# Shaping a minibinder against a Rhizobium DUF4304 protein

A tryptophan carried on a loop is the most distinctive residue of the site examined here, where strands and loops present a mixture of aromatic, polar and basic side chains. The target is a DUF4304 domain-containing protein from an unclassified Rhizobium, and the sequence may cover only one of its domains. The binder is a helical minibinder of 78 residues.

Target sequence: MTADRDIVLDAVTEEARANGYKPVGKVYFYKEHPEVICVLNLQRSAWGPQHYLNAGVTFTRLATSKRPKFSGLHILWRADSLVLGERKSALSKALDLEVAMNDAERHRAIREETFRHAFAHLAECANEAKSLELAERIGAAVKQAVFAHKETENADSH

Starting binder: SIPPEDIGKTPEQVAESARLAERLYRELDRAETIEQLEALAAEVRALVAEGRVLYAVGDQIVSEIEYAIEELEEELAQ

All structures and binding effects below are computed rather than measured, and may be mistaken. Each step modifies the working design, meaning the best binder so far. At the outset this is the starting binder, which cannot be placed on the target with confidence.

## 1. E66K

The predicted effect of E66K, in the binder's third helix, is to reduce binding. The replacement turns a negative charge positive, but neither version has a reliable placement, so no contact explains the loss. The starting binder is retained.

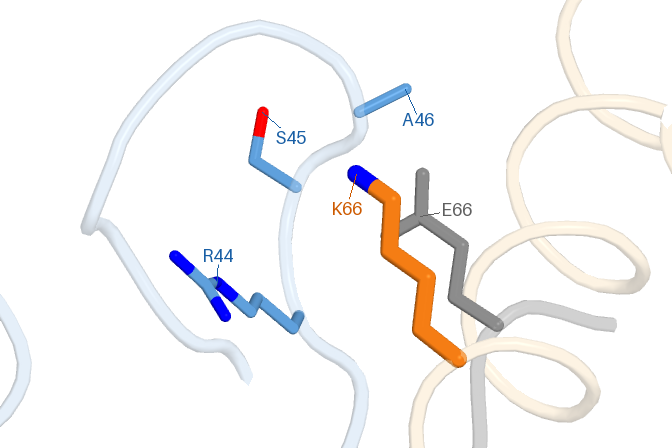
E66K near target R44, S45 and A46, with the old side chain in gray, the new one in orange and the target's residues in blue. The close-ups each come from a single predicted structure, whose polar contacts are dashed; only those that persist from model to model count as bonds in the text.

## 2. E74D

If E74D is applied, binding is expected to stay flat. Aspartate keeps the charge while shortening this third-helix side chain by one methylene. The placement remains uncertain, and the replacement is not adopted.

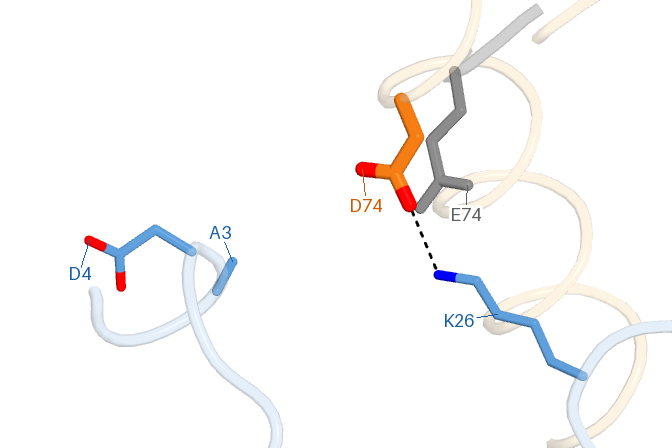
E74D with target A3, D4 and K26.

## 3. E70Y

In terms of predicted binding, E70Y is a step backward. An aromatic ring takes the place of a third-helix carboxylate without settling the binder on the target. There are no dependable contacts to interpret, and E70 stays.

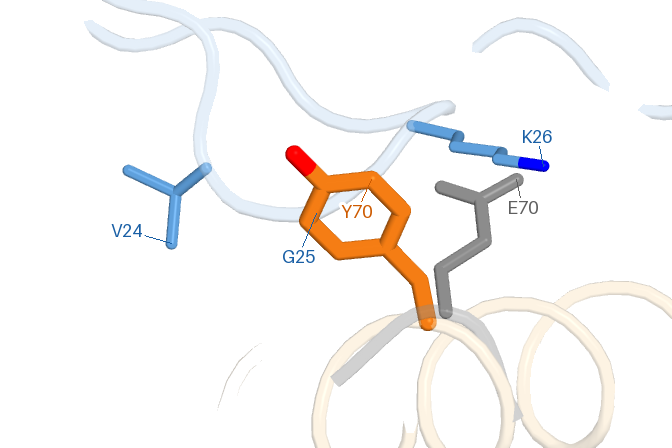
E70Y near target V24, G25 and K26, with the old binder laid onto the new pose.

## 4. E70V

Modelled binding also deteriorates after E70V, again with an unresolved placement. Since a large and a small uncharged side chain both fare worse, the loss of the acid may be the common cause. The replacement is discarded.

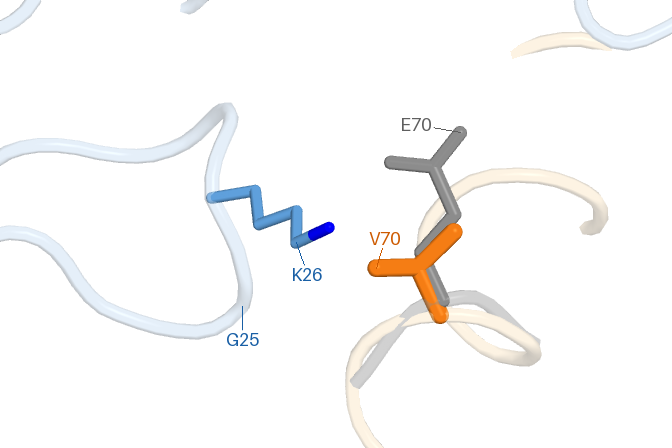
E70V near target G25 and K26, with the old binder laid onto the new pose.

## 5. Y67I and E71Y

The variant combining Y67I and E71Y is predicted to bind worse. The third helix loses a ring at one position and gains one a turn later, at the cost of an acid. With no trustworthy pose, and neither replacement tested alone, the loss cannot be apportioned. Both are dropped.

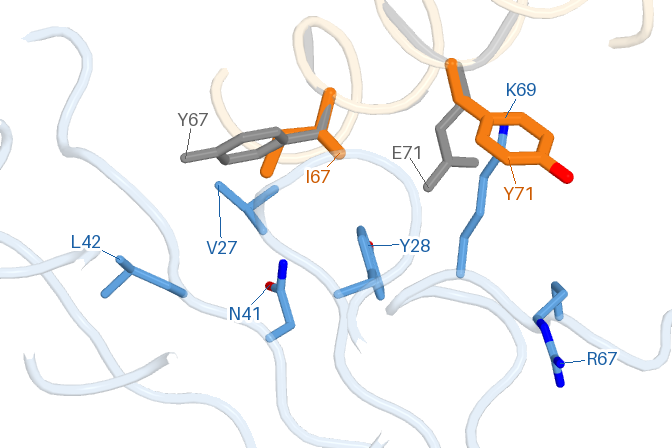
Y67I and E71Y near target V27, Y28, N41 and K69, with the old binder laid onto the new pose.

## 6. S63E

A binder with S63E is a weaker predicted candidate than the working design. A small hydroxyl side chain in the third helix becomes long and charged, and the placement stays uncertain. Contacts offer no explanation, but added negative charge evidently does not help everywhere. S63 is kept.

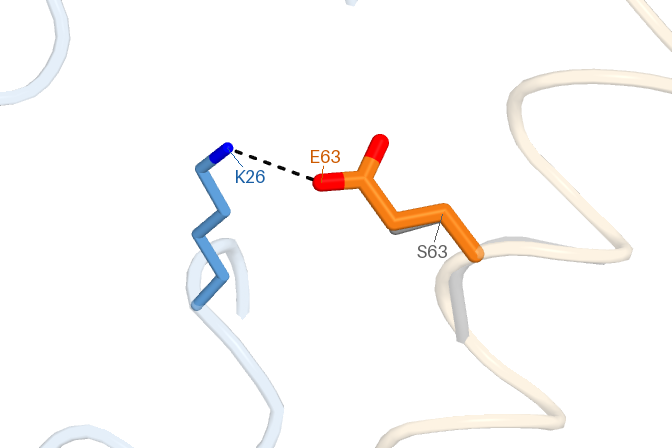
S63E near target K26, with the old binder laid onto the new pose.

## 7. E66Q

For E66Q, the prediction is essentially unchanged binding. The variant can now be placed, although Q66 only grazes target R44 and S45. Read alongside step 1, this suggests that the position tolerates losing its charge better than reversing it. The starting binder remains the working design.

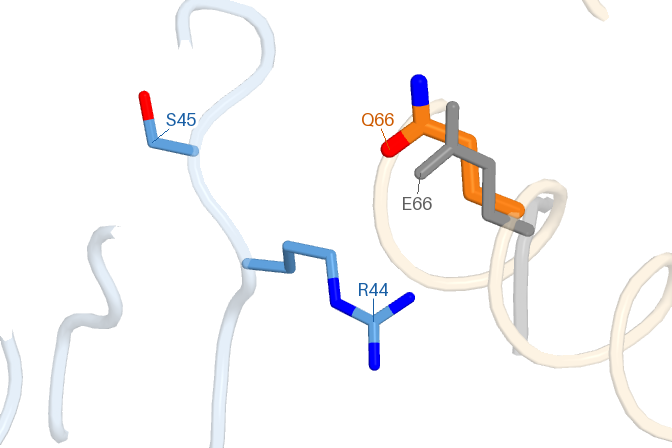
E66Q with target R44 and S45.

## 8. V62L

With V62L applied, binding is expected to rise. The binder acquires a defined pose, yet L62, in the third helix, makes no consistent contact with the target, so the interface does not directly explain the gain. Leucine suits a helix better than β-branched valine does, and may help by steadying the fold. V62L enters the working design.

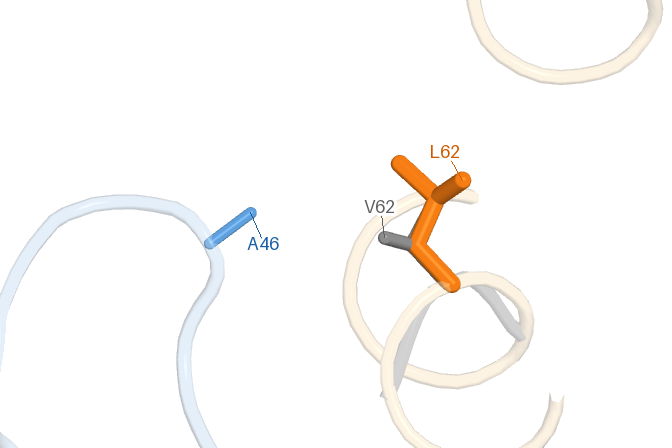
V62L with target A46.

## 9. Y67E

In predicted binding, Y67E is a large improvement over the working design. Binder Y67 lies against target K26, V27 and R44. The glutamate keeps the contact with V27 and forms a salt bridge with R44, a charge pairing that tyrosine cannot offer and a plausible source of the gain.

The rest of the interface adjusts. Binder Q60 loses its hydrogen bond to target N41, while R44 loses both its packing with binder S63 and its salt bridge with binder E66. In exchange, target W47 gains a contact with binder V48 and a backbone-mediated hydrogen bond with binder Y55. Y67E is carried forward alongside V62L.

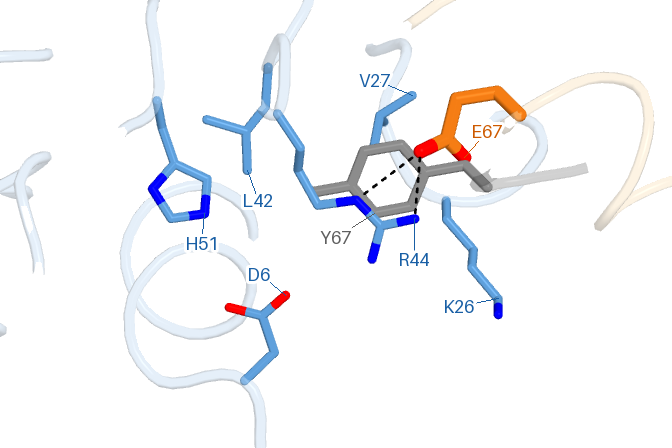
Y67E with target K26, V27, L42 and R44.

## 10. L62A and E67Y

Computed binding deteriorates sharply after L62A and E67Y together. In the working design, L62 now rests against target A46 and W47, whereas alanine reaches only W47. The restored tyrosine touches target V27 and R44 but cannot keep the salt bridge. Binder Y55 also loses its hydrogen bond to W47, although binder E66 gains a contact with A46.

Step 9 suggests that the reversion at position 67 accounts for much of the decline, but the share due to alanine is not isolated. Neither replacement is kept.

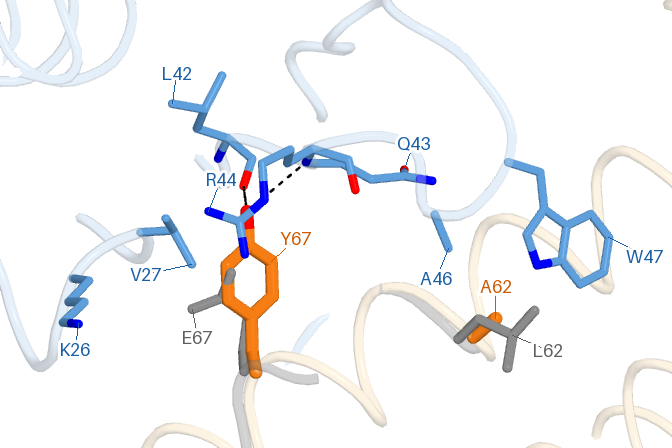
L62A and E67Y with target V27, R44, A46 and W47.

## 11. E5Q and L28I

The variant carrying E5Q and L28I is predicted to bind better. Binder position 5 lies in a loop and position 28 in the first helix, and neither engages the target consistently before or after. The only contact change is that binder V48 leaves target W47, which does not explain an improvement. The effect may be indirect, and cannot be credited to either replacement alone. Both join the working design.

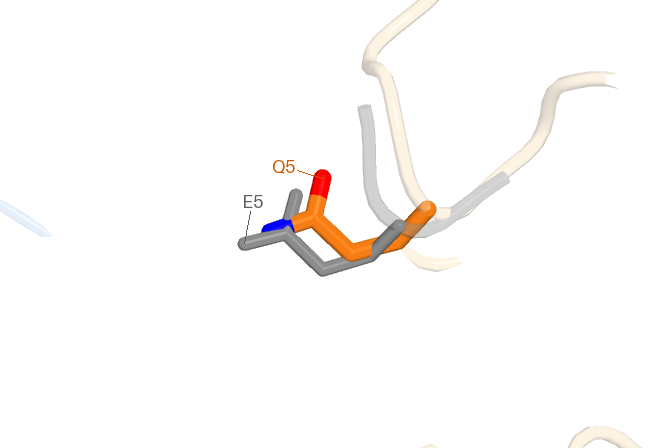
E5Q, with no target residue close enough to be drawn.

## 12. E64G

A binder with E64G is predicted to be weaker than the working design. E64, in the third helix, hydrogen-bonds to target Y28 and lies against it; glycine does neither. The salt bridge from binder E67 to target R44 also disappears. New hydrogen bonds, from binder D59 to target Y52 and from binder Q60 to target Q43 and N54, apparently fail to compensate. E64 may therefore help position the whole helix, and it is retained.

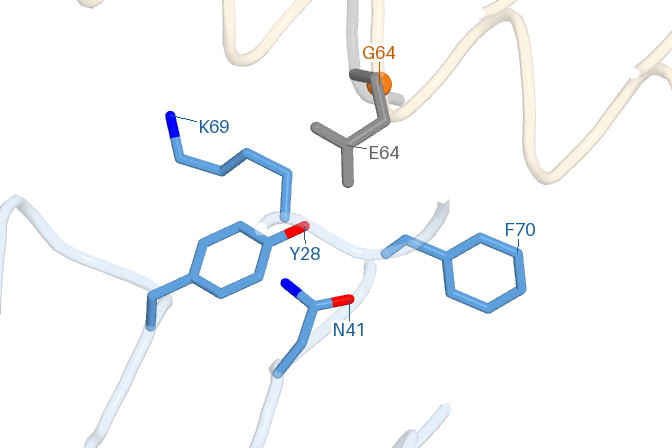
E64G with target Y28, N41, K69 and F70.

## 13. S63Y and E67K

The predicted effect of S63Y with E67K is a large reduction in binding. In the working design, binder S63 hydrogen-bonds to the backbone of target R44 while E67 pairs with its side chain. The variant can no longer be placed reliably. Tyrosine may be too bulky so near the backbone, and lysine would be expected to repel the arginine, but their effects cannot be separated. Both are rejected.

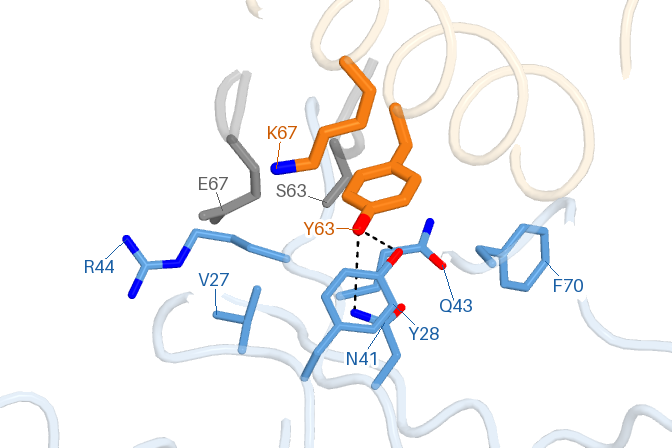
S63Y and E67K with target V27, Y28, Q43 and R44.

## 14. Y25W and Q60M

If Y25W and Q60M are applied, binding is expected to fall steeply. In the binder's first helix, Y25 touches target S71, whereas the larger tryptophan meets target F70. In the third helix, methionine lies against target Q43 and F70 just as glutamine does, though without a polar amide. These modest contact changes do not explain so large a loss or identify which replacement causes it. The working design is unchanged.

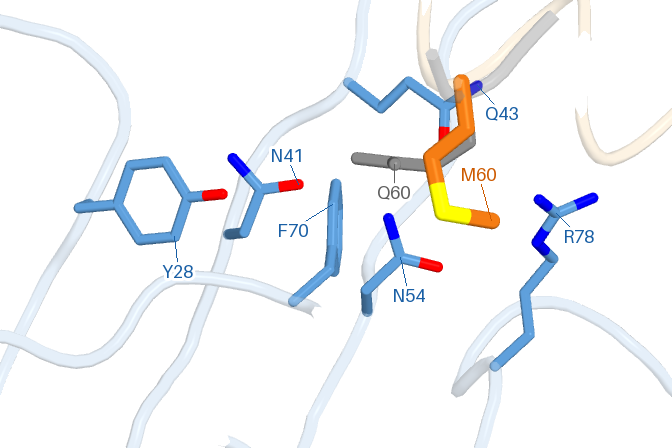
Q60M with target Y28, N41, Q43, N54 and F70.

## 15. L62M

In terms of modelled binding, L62M is neither a gain nor a loss. Methionine covers target A46 and W47 as leucine does, suggesting that this patch needs a nonpolar side chain of sufficient reach more than one exact shape. Leucine stays.

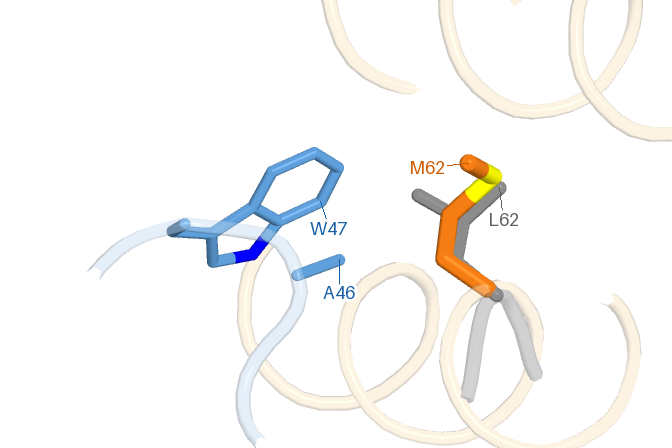
L62M with target A46 and W47.

## 16. E64R

Predicted binding deteriorates greatly after E64R. The interactions with target Y28 vanish, and the arginine lies against target K69, bringing positive charges together. Salt bridges from binder E67 to target R44 and from binder E74 to target K26 are lost. Binder V48 and S63 gain contacts with target W47 and Q43 respectively, and binder D59 hydrogen-bonds to target Y52, but the balance remains unfavorable. Repulsion could explain why arginine fares worse than glycine. E64 is kept.

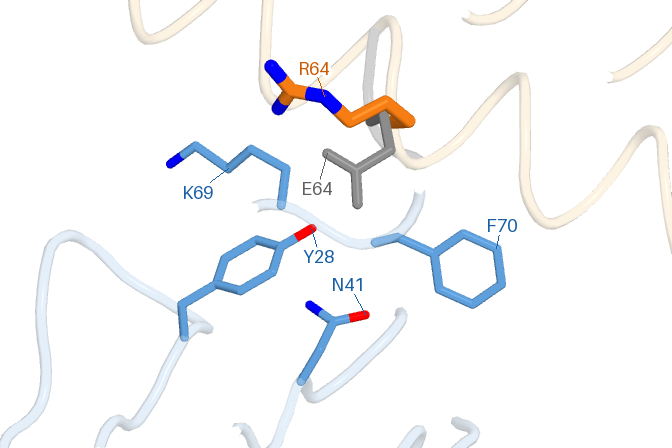
E64R with target Y28, N41, K69 and F70.

## 17. E64K

The E64K variant is predicted to bind far worse. Where glutamate engages target Y28, lysine leaves the binder without a dependable pose. The position 64 series supports one reading: removing the acid is costly, and putting a positive charge near target K69 is costlier. The replacement is discarded.

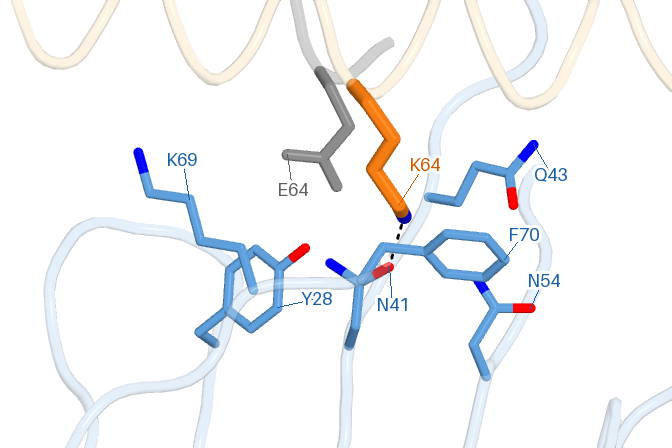
E64K with target Y28, N41, K69 and F70.

## 18. L62G

A binder with L62G is a weaker predicted candidate. Leucine covers target A46 and W47, whereas glycine merely brushes A46. Lost nonpolar contact and glycine's poor helix propensity may both contribute, consistent with the tolerance of methionine here. L62 is retained.

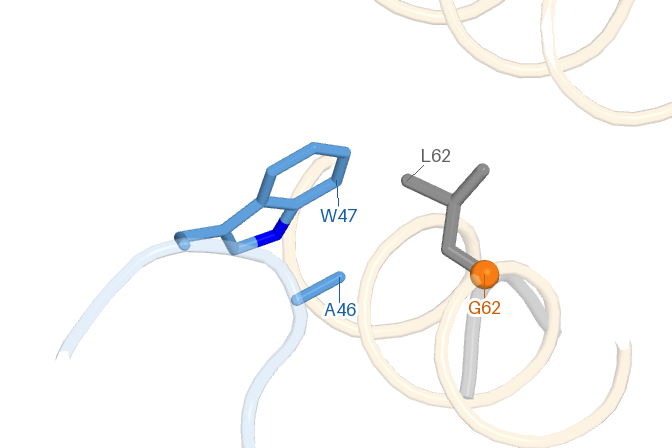
L62G with target A46 and W47.

## 19. Q60M and S63G

For Q60M with S63G, the prediction is a severe loss of binding. Binder Q60 ordinarily rests on target Q43 and F70, and S63 hydrogen-bonds to the backbone of target R44, but the variant has no reliable placement. Glycine removes the serine hydroxyl and may loosen the helix. Q60M features in both this decline and that of step 14, which casts suspicion on it, though it is never tested alone. Neither replacement is adopted.

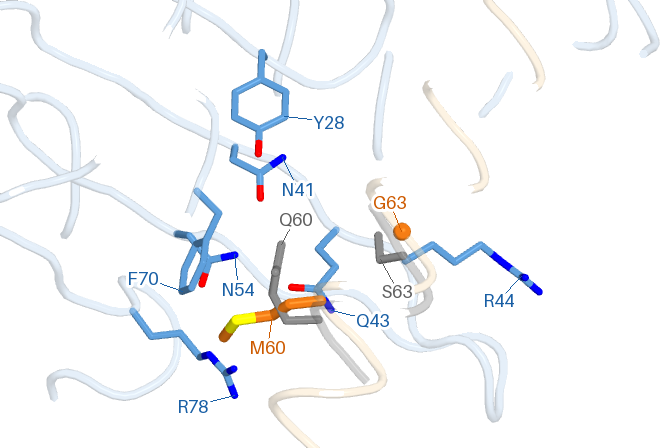
Q60M and S63G with target Q43, R44, N54 and F70.

## The resulting design and what the target favors

The best design is the one reached at step 11, carrying E5Q, L28I, V62L and Y67E. It is predicted to bind far better than the starting binder, with a confidently modelled interface.

Final binder: SIPPQDIGKTPEQVAESARLAERLYREIDRAETIEQLEALAAEVRALVAEGRVLYAVGDQILSEIEEAIEELEEELAQ

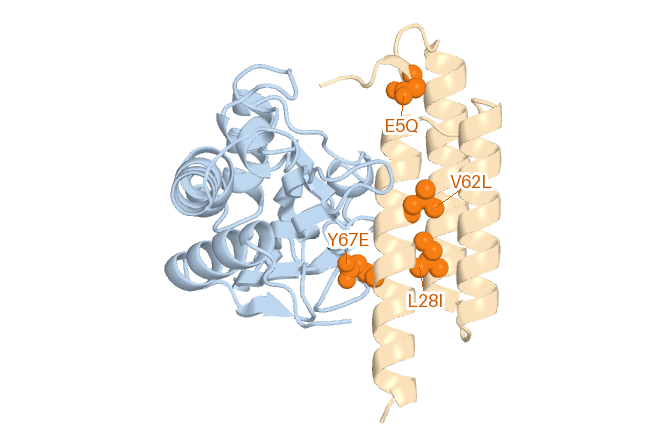
The whole final complex, with the target in pale blue, the binder in pale orange and the side chains that differ from the start as orange spheres.

The predictions favor an interface carried by the binder's third helix, with acidic side chains facing the target's basic ones. The best-supported choices are glutamate at binder position 67, pairing with target R44 beside V27, and glutamate at position 64, hydrogen-bonding to target Y28. Binder E71 and E74 extend this face through salt bridges to target K69 and K26, although their individual contributions in the final pose are untested.

At the target's tryptophan loop, the predictions favor leucine or methionine at binder position 62, against A46 and W47. Binder Y55 also rests on W47, and D59 touches it while hydrogen-bonding to target S45 and the backbone of A46. A small polar serine at binder position 63 reaches the backbone of target R44, while binder Q60 meets target Q43 and F70, and binder Y25 meets target S71. These last three seem worth preserving, though the evidence comes mostly from paired replacements.

The predictions disfavor positive charge at binder position 64 and probably at 67, a return to tyrosine at 67, and glycine at 62 or 64. They favor acids placed where they meet a specific partner, together with enough nonpolar bulk to cover the tryptophan loop.